Designing a nanobody against molybdopterin-guanine dinucleotide biosynthesis protein B

The target is molybdopterin-guanine dinucleotide biosynthesis protein B from Planifilum.

Target sequence: MLRWIPPVVQVVGYSNSGKTTLICRLIPLLARRGIRVGTLKHHAGALDLDRRGKDTWRHREAGARVVSIAAENQSAVWYREPRRMEELLTHYAGVDVVLAEGFKEADYPKLVVLREKEHAHLLERLTNIRAVVSWFPPDRPFFPWYGIDQVEAVAGEVLSVLRESNGDGFA

Starting nanobody, numbered sequentially along the chain: EVQLVESGGGVVQPGGSLRLSCVASRITVGKSWMAWYRQTPGNQRDWLATIKPDGRTNYADSVKGRFTVSRDNAKNTVYLQMNSLRPEDTALYYCRDTLYDYWGQGTLVTVSS

Backbone model:
């Protein structure tokens, strides 16, 4: 019952580090293995994805706390109030893994993307780091390290998380 | 070392059926993400179907409704039931533990008149 959330792998890094590009490249590699991928992105600050004047926008402005739309080719749900990461993850029962962009304070397994050597201090502040993905070679990595173009190898770290979630990762 | 051994390939008429088997050793099929792939000359191996440890299955659109993946955990064996076969299903079929990159040697299926 409480385990309807699929495994989560976070992709963490500073703005413009390449997180979105890496996620977009990982998805087809995982799909070719029959692995269905969901994504979730942390956005700092206010965001308005719905357009002023649309029926759904009007519902929200009138006070609806949750607004949904079902179209021929897609569906969307908007929450008027912020939702915690864990609550949003309950919508992902239909996928095999969630790639979460950001959420630095969460404790899921992380791929840390570094564009510049000066950003490496981020590694000291994060928990549950599985690998570093960087635009530069690190000097002496304590973690598995991959270049930004070694996407197949990075996908291997996602597979490792899935293996552990099946209970075959023994220690 | 892990071994995956496919069998059951052969020649069939269009519209026919075949059942492929994949016998595993040194891994437990019921605890693994077992998948079937196929490969035509000059192309990458294409994913077809997966059965996960919890028994859930999913299928590529090209075979959904015609192919069924199943397993027998007591025999440590995965099956692919292929119905309504078409000439474009002609390929070398592989079994895989998709989370560990273990592959079988393949079994050839030819659908021809």
């Amino acid at each position: 019952m409480l385990r309807w959330i699929p495994p989560v792998v976070q992709v963490v890094g500073y703005s413009n580090s390449g997180k979105t590009t890496l996620i977009c490249r990982l998805i087809p590699l995982l799909a070719r293995r029959g692995i269905r991928v969901g994504t979730l992105k942390h956005h700092a600050g206010a965001l308005d994805l719905d357009r002023r004047g649309k029926d759904t926008w009007r519902h929200r402005e009138a006070g609806a706390r949750v607004v949904s739309i079902a179209a021929e080719n897609q569906s969307a749900v908007w929450y008027r109030e912020p939702r915690r990461m864990e609550e949003l993850l309950t919508h992902y029962a239909g996928v095999d893994v969630v790639l979460a962009e950001g959420f630095k304070e969460a404790d899921y397994p992380k791929l840390v993307v570094l564009r510049e050597k000066e950003h490496a201090h981020l590694l000291e502040r994060l928990t549950n780091i599985r690998a570093v993905v960087s635009w530069f070679p690190p000097d002496r990595p304590f973690f598995p390290w991959y270049g930004i173009d070694q996407v197949e190898a990075v996908a291997g770290e996602v597979l490792s998380v899935l293996r552990e979630s099946n209970g075959d990762g023994f220690a | 070392e892990v071994q995956l051994v496919e069998s059951g390939g052969g020649v069939v008429q269009p519209g026919g059926s075949l059942r492929l088997s994949c016998v595993a050793s040194r891994i437990t099929v019921g605890k693994s993400w077992m998948a079937w792939y196929r490969q035509t000359p000059g192309n990458q191996r294409d994913w077809l179907a997966t059965i996960k440890p919890d028994g859930r299955t999913n299928y590529a659109d090209s075979v959904k409704g015609r192919f069924t993946v199943s397993r027998d955990n007591a025999k440590n064996t995965v099956y692919l039931q292929m119905n309504s076969l078409r000439p474009e299903d002609t390929a070398l079929y592989y079994c895989r533990d998709t989370l560990y990159d273990y592959w079988g040697q393949g079994t050839l299926v030819t659908v021809s008149s």

All structures and outcomes here are model predictions, not experimental measurements.

Problem: Would you keep the R96K mutant or drop it?

Solution: Keep it; predicted binding improves, and it becomes the parent for the next mutant. Binder Arg96, in CDR3, sits near the like charge of target Arg33, and so does lysine. Meanwhile, target Ile35 trades its contact with binder Trp33 for one with binder Thr98. These shifts don't clearly explain the gain.

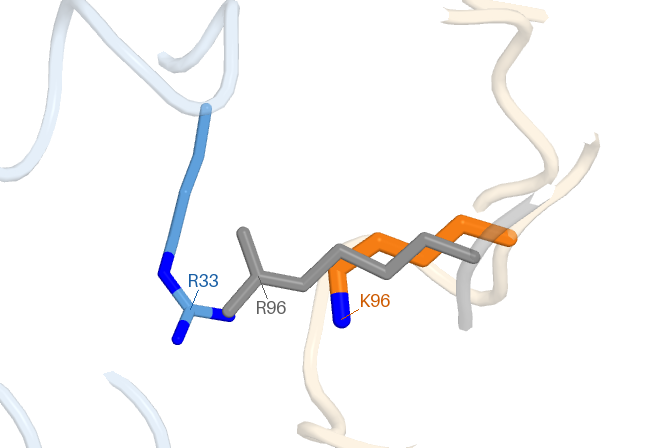
R96K beside target Arg33, with the old side chain gray, the new one orange and the target blue. These views use one predicted model apiece and draw its polar contacts as dashes; some don't hold up in repeat predictions, and the text doesn't count them.

Problem: Is the combined effect of K52E, P53G and L99M on affinity enhancing, neutral or detrimental?

Solution: Strongly detrimental, by prediction, so the parent stays. The mutant has no reliable bound structure. In the parent, CDR2's Lys52 forms a salt bridge with target Asp96, and CDR3's Leu99 rests against target Leu162 and Arg163. Glutamate could repel that aspartate and glycine could loosen CDR2, but the effects can't be separated.

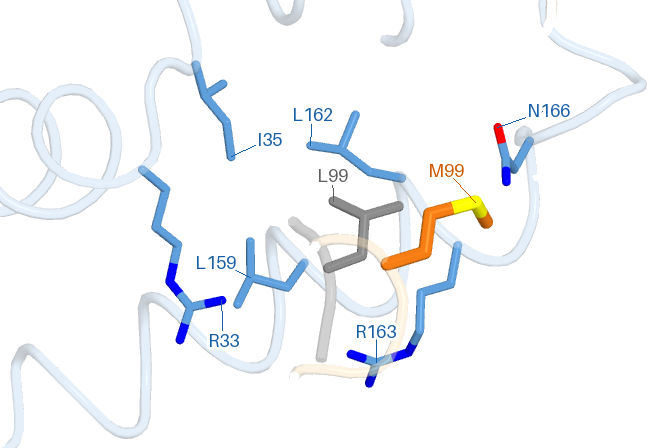
L99M, overlaid on the parent's pose, near target Leu159, Leu162 and Arg163.

Problem: Does binding get worse or better with W33H, K96E and L99V?

Solution: Much worse, the model predicts, and none is kept. It can't place this mutant with confidence. The parent's Trp33, in CDR1, lies against target Asp96 and Leu162 and hydrogen bonds to target Asn166. Shrinking both it and binder Leu99 plausibly strips away packing surface, while K96E reverses a CDR3 charge.

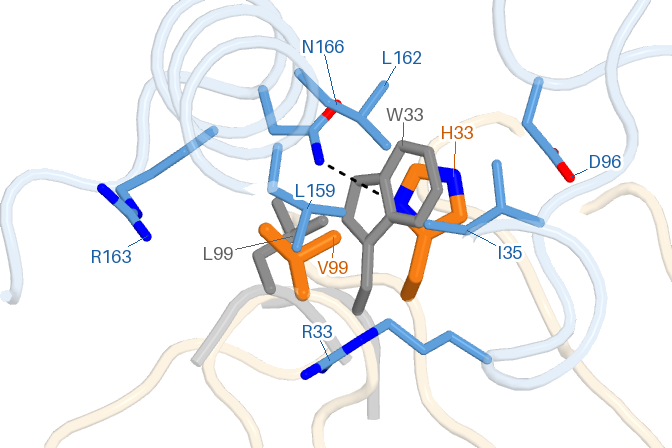
L99V and W33H among target residues including Ile35, Asp96, Leu162 and Asn166.

Problem: How does predicted affinity change with T57W, K96R and T98V?

Solution: It rises, and this is the new parent. In CDR2, Trp57 makes a backbone hydrogen bond to target Arg36, where threonine had no lasting contact. The binder's restored Arg96 packs against target Arg33, and its Val98 keeps the backbone bond to that residue while letting go of target Ile35. Binder Trp33 regains Ile35, and framework residues Tyr37 and Trp47 engage target Arg32. The fit may be better overall, but no single substitution can claim the credit.

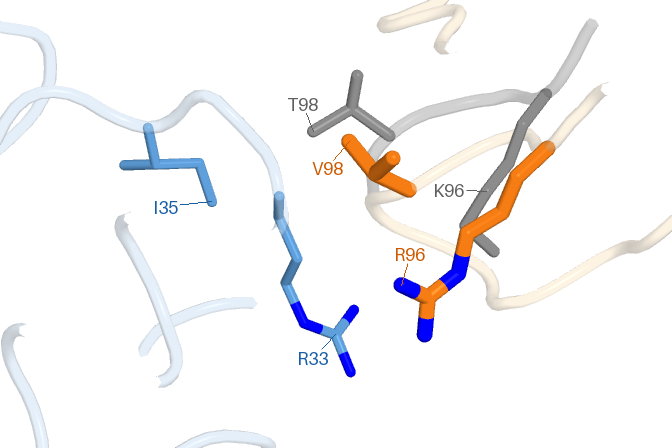
T98V and K96R with target Arg33 and Ile35.

Problem: Does the T28D mutant hold on to the target more tightly?

Solution: Seemingly not; its predicted grip stays similar, and the parent is retained. Neither threonine nor aspartate at this CDR1 position makes a stable contact with the target, so the added charge probably has little to act on.

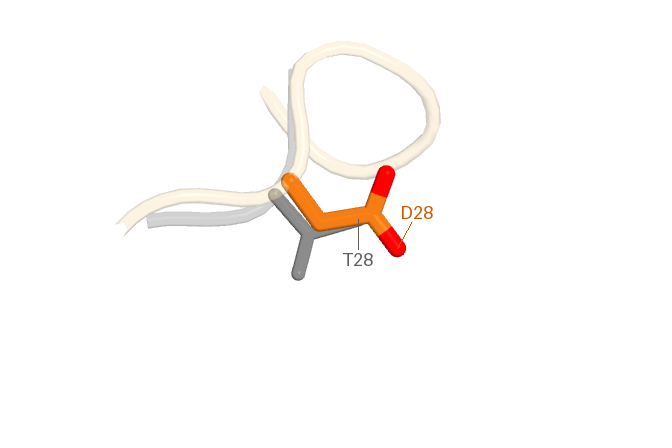
T28D, with no target residue near enough to show.

Problem: What does D101Y do to how well the binder recognises the target?

Solution: Predicted recognition suffers badly, so Asp101 stays. This CDR3 aspartate forms a salt bridge with target Arg33. Tyrosine can lie against the arginine but can't offset its charge, and binder Thr50 also loses its hydrogen bond to that residue's backbone. New contacts, such as binder Arg56 against target Trp4, apparently don't make up for the missing charge pair.

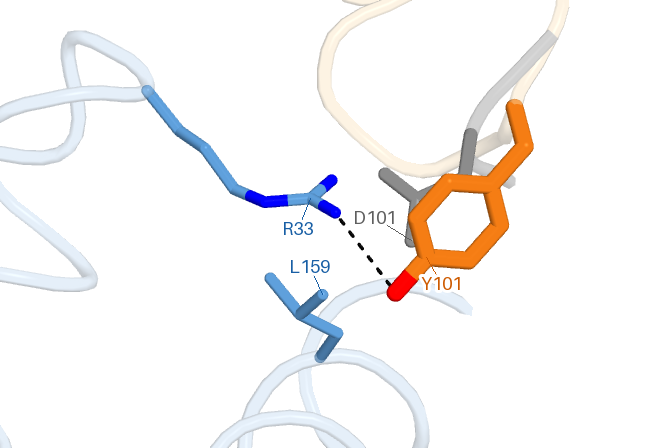
D101Y beside target Arg33 and Leu159.

Problem: Would you keep or drop a mutant carrying K52R, V98I and D101S?

Solution: Drop it; computed binding falls sharply. Binder Arg52 preserves the salt bridge to target Asp96, but its hydrogen bond goes to the backbone of target Val95 instead of Gly34. Binder Ile98 leans on target Ile35 rather than Arg33, and Ser101 in the same loop makes no consistent contact. Given D101Y, the lost bridge to target Arg33 is a likely contributor.

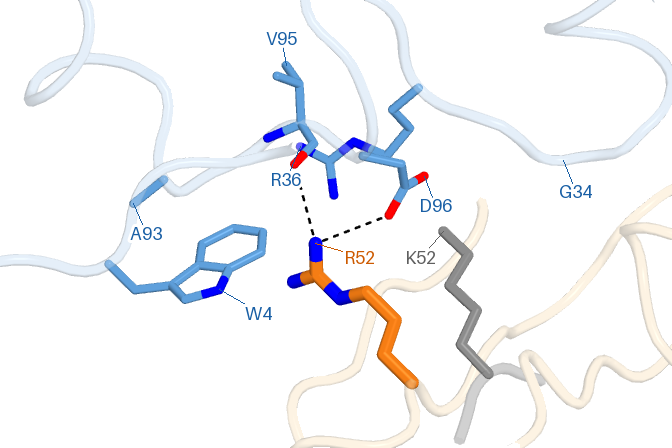
K52R with target residues including Gly34, Arg36, Val95 and Asp96.

Problem: How would you classify N58D, Y100Q and D101M together: enhancing, neutral or detrimental?

Solution: Highly detrimental to modelled affinity, so the parent stands. In CDR2, Asp58 gains a salt bridge with target Arg36 but gives up asparagine's hydrogen bond to the backbone of target Gly34. In CDR3, Gln100 only grazes target Arg163, which the tyrosine packed against, and Met101 has no charge to pair with target Arg33. The new bridge seems a poor trade for these losses.

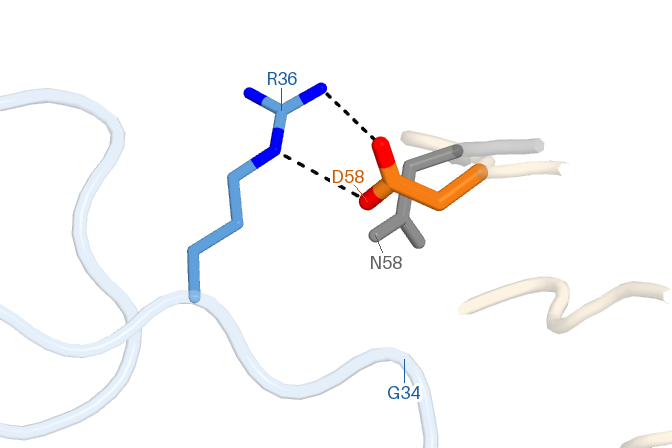
N58D next to target Gly34 and Arg36.

Problem: Can you tell whether G30R, D54H and Y100F make binding worse or better?

Solution: Better, according to the prediction, and all three pass into the new parent. In CDR2, Asp54 had no regular partner, whereas His54 touches and hydrogen bonds to target Asp168. Removing an acid near another acid plausibly helps, though this substitution isn't tested alone. Binder Phe100 sits against target Arg163 as tyrosine did, suggesting the hydroxyl is dispensable. Position 30 in CDR1 still has no settled contact, and binder Trp57 loses its backbone bond to target Arg36.

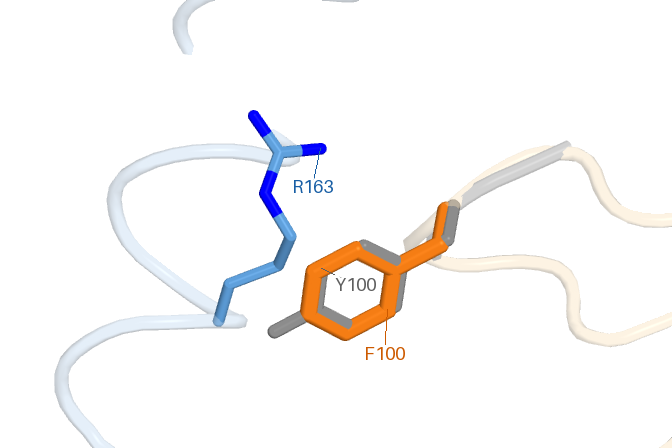
Y100F beside target Arg163.

Problem: What happens to predicted affinity with K31F, R56K and R96Q?

Solution: It falls steeply, and the mutant is dropped. The parent's Arg56, in CDR2, forms a salt bridge with target Asp96 and a hydrogen bond to the backbone of target Gly167. Lysine makes neither, perhaps lacking arginine's reach and broad bonding group. Binder Gln96 hardly meets target Arg33, and Phe31 in CDR1 loses a faint contact with target Asn166. Any of these could contribute.

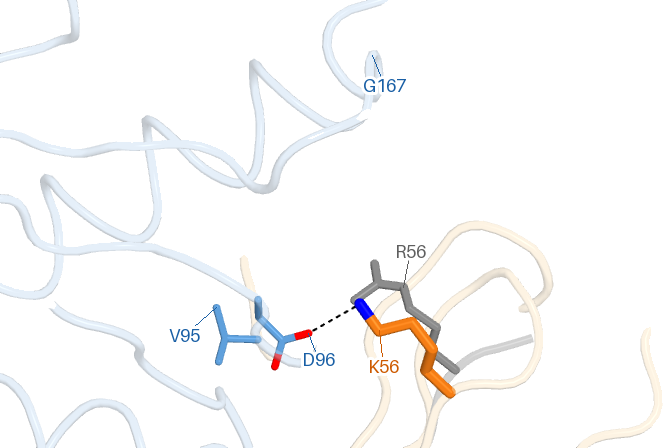
R56K with target Val95, Asp96 and Gly167.

Problem: Does a mutant with K52S, P53R and R56L grip the target more tightly?

Solution: Seemingly not; its modelled grip loosens greatly, so the parent remains. Binder Arg53 packs against target Asn166 and bonds to its backbone, where proline only brushed it. But serine and leucine remove both of CDR2's salt bridges to target Asp96, which probably outweighs that gain. A positive charge elsewhere in the loop doesn't appear to replace them.

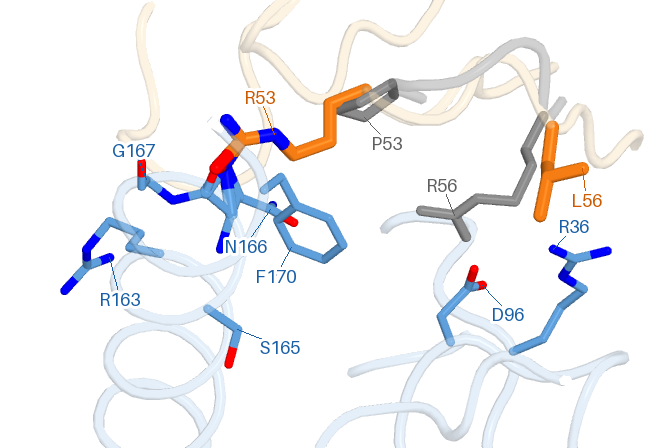
P53R and R56L near target Arg36, Asp96, Asn166 and Gly167.

Problem: How does N58Y affect the binder's recognition of the target?

Solution: Recognition is predicted to suffer greatly, so Asn58 stays. Locally, tyrosine looks attractive: it keeps the contacts with target Gly34 and Arg36 and adds packing and a hydrogen bond with target Asp96. However, binder Trp47 comes away from target Arg32 and Arg33, and binder Thr50 loses its bond to the latter's backbone. The bulky ring may be pushing its neighbours out of position.

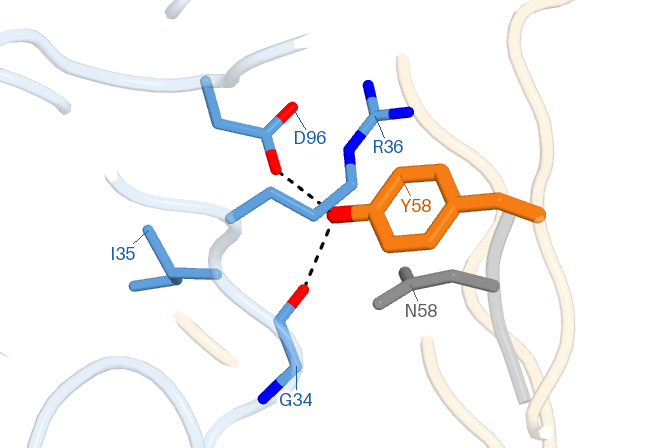
N58Y among target Gly34, Ile35, Arg36 and Asp96.

Problem: Is the combination of P53L, N58Y and R96M one to keep or drop?

Solution: Drop it; expected binding is far weaker. Binder Leu53 gains packing against target Asn166, and binder Tyr58 again reaches target Asp96. Once more the binder's Trp47 and Thr50 lose contacts, while its Lys52 lets go of target Gly34 and its Met96 scarcely reaches target Arg33. N58Y is damaging alone, so the roles of the other two remain uncertain.

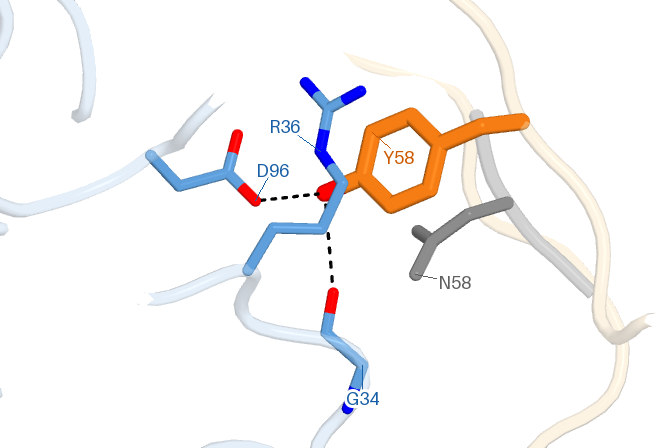
N58Y with target Gly34, Arg36 and Asp96.

Problem: Are H54D, V98I and F100G together enhancing, neutral or detrimental?

Solution: Severely detrimental to predicted affinity, and the parent is unchanged. Binder Asp54 loses histidine's hold on target Asp168, and Gly100 in CDR3 has no side chain to lay against target Arg163. Binder Ile98 adds contact with target Ile35, but binder Asp101 loses its salt bridge to target Arg33 without being substituted itself. Glycine may leave CDR3 too flexible to hold that aspartate in place.

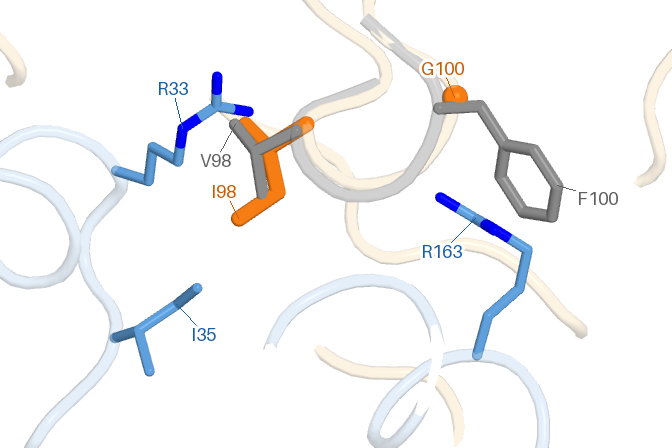
V98I and F100G near target Arg33, Ile35 and Arg163.

Problem: Is binding worse or better with R96E?

Solution: Far worse, by prediction, so binder Arg96 stays. Glutamate turns a like-charge pairing with target Arg33 into a salt bridge, which sounds helpful. Yet the packing against that residue disappears, as does the hydrogen bond from binder Tyr37 to the backbone of target Arg32. Packing can't be the whole story, since lysine did well here earlier without it. Perhaps a positive residue helps position binder Asp101, but the contacts don't explain so large a drop.

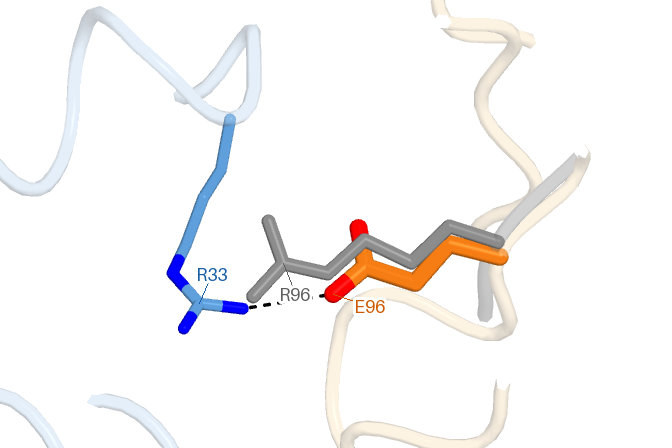
R96E beside target Arg33.

Problem: What change in predicted affinity follows from K52I, P53Q and R96H?

Solution: It drops a long way, and the parent is kept. No trustworthy complex emerges, so only the old contacts offer clues. Isoleucine can't reproduce binder Lys52's salt bridge to target Asp96 or its hydrogen bond to target Gly34. Glutamine removes proline's constraint on CDR2, and histidine largely gives up the positive charge at binder position 96.

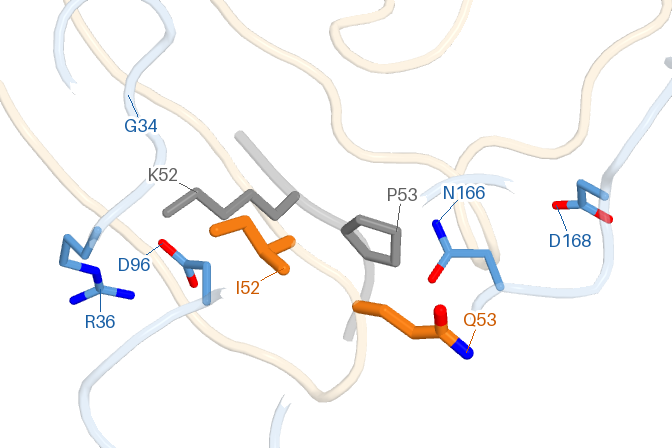
K52I and P53Q with target Gly34, Arg36, Asp96, Asn166 and Asp168.

The best design overall carries G30R, D54H, T57W, T98V and Y100F, with its position 96 back at the original arginine. It is predicted to bind far better than the starting nanobody, and its interface is modelled with confidence.

Final sequence: EVQLVESGGGVVQPGGSLRLSCVASRITVRKSWMAWYRQTPGNQRDWLATIKPHGRWNYADSVKGRFTVSRDNAKNTVYLQMNSLRPEDTALYYCRDVLFDYWGQGTLVTVSS

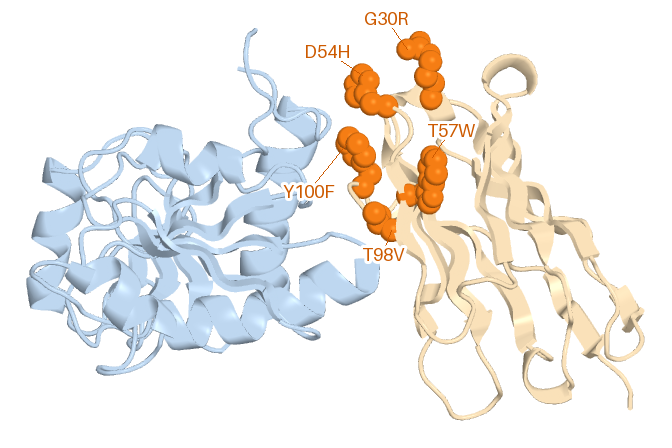
The whole final complex, with the target pale blue, the binder pale orange and the side chains that differ from the start as orange spheres.

The predictions favor a binder that surrounds the target's stretch from Arg32 to Arg36. In CDR3, that means an acidic Asp101 to pair with target Arg33, arginine or lysine at position 96 despite the like charge, and a backbone hydrogen bond from position 98. The binder's Tyr37, Thr50 and compact Asn58 bond to the target backbone along this stretch, while its Trp47 supplies an aromatic surface.

Around that core, the favored design sets its positive Lys52 and Arg56 against target Asp96 and its His54 against target Asp168. Large nonpolar side chains do the packing: binder Trp33 on target Ile35, binder Leu99 on target Leu162 and Arg163, and an aromatic ring at binder position 100 on that same arginine. These preferences are less certain, because they come from substitutions made in groups.

The predictions argue most directly against tyrosine at binder positions 58 and 101 and glutamate at binder position 96. They also discourage trading established contacts for new ones, since an extra salt bridge or hydrogen bond can accompany much weaker computed binding.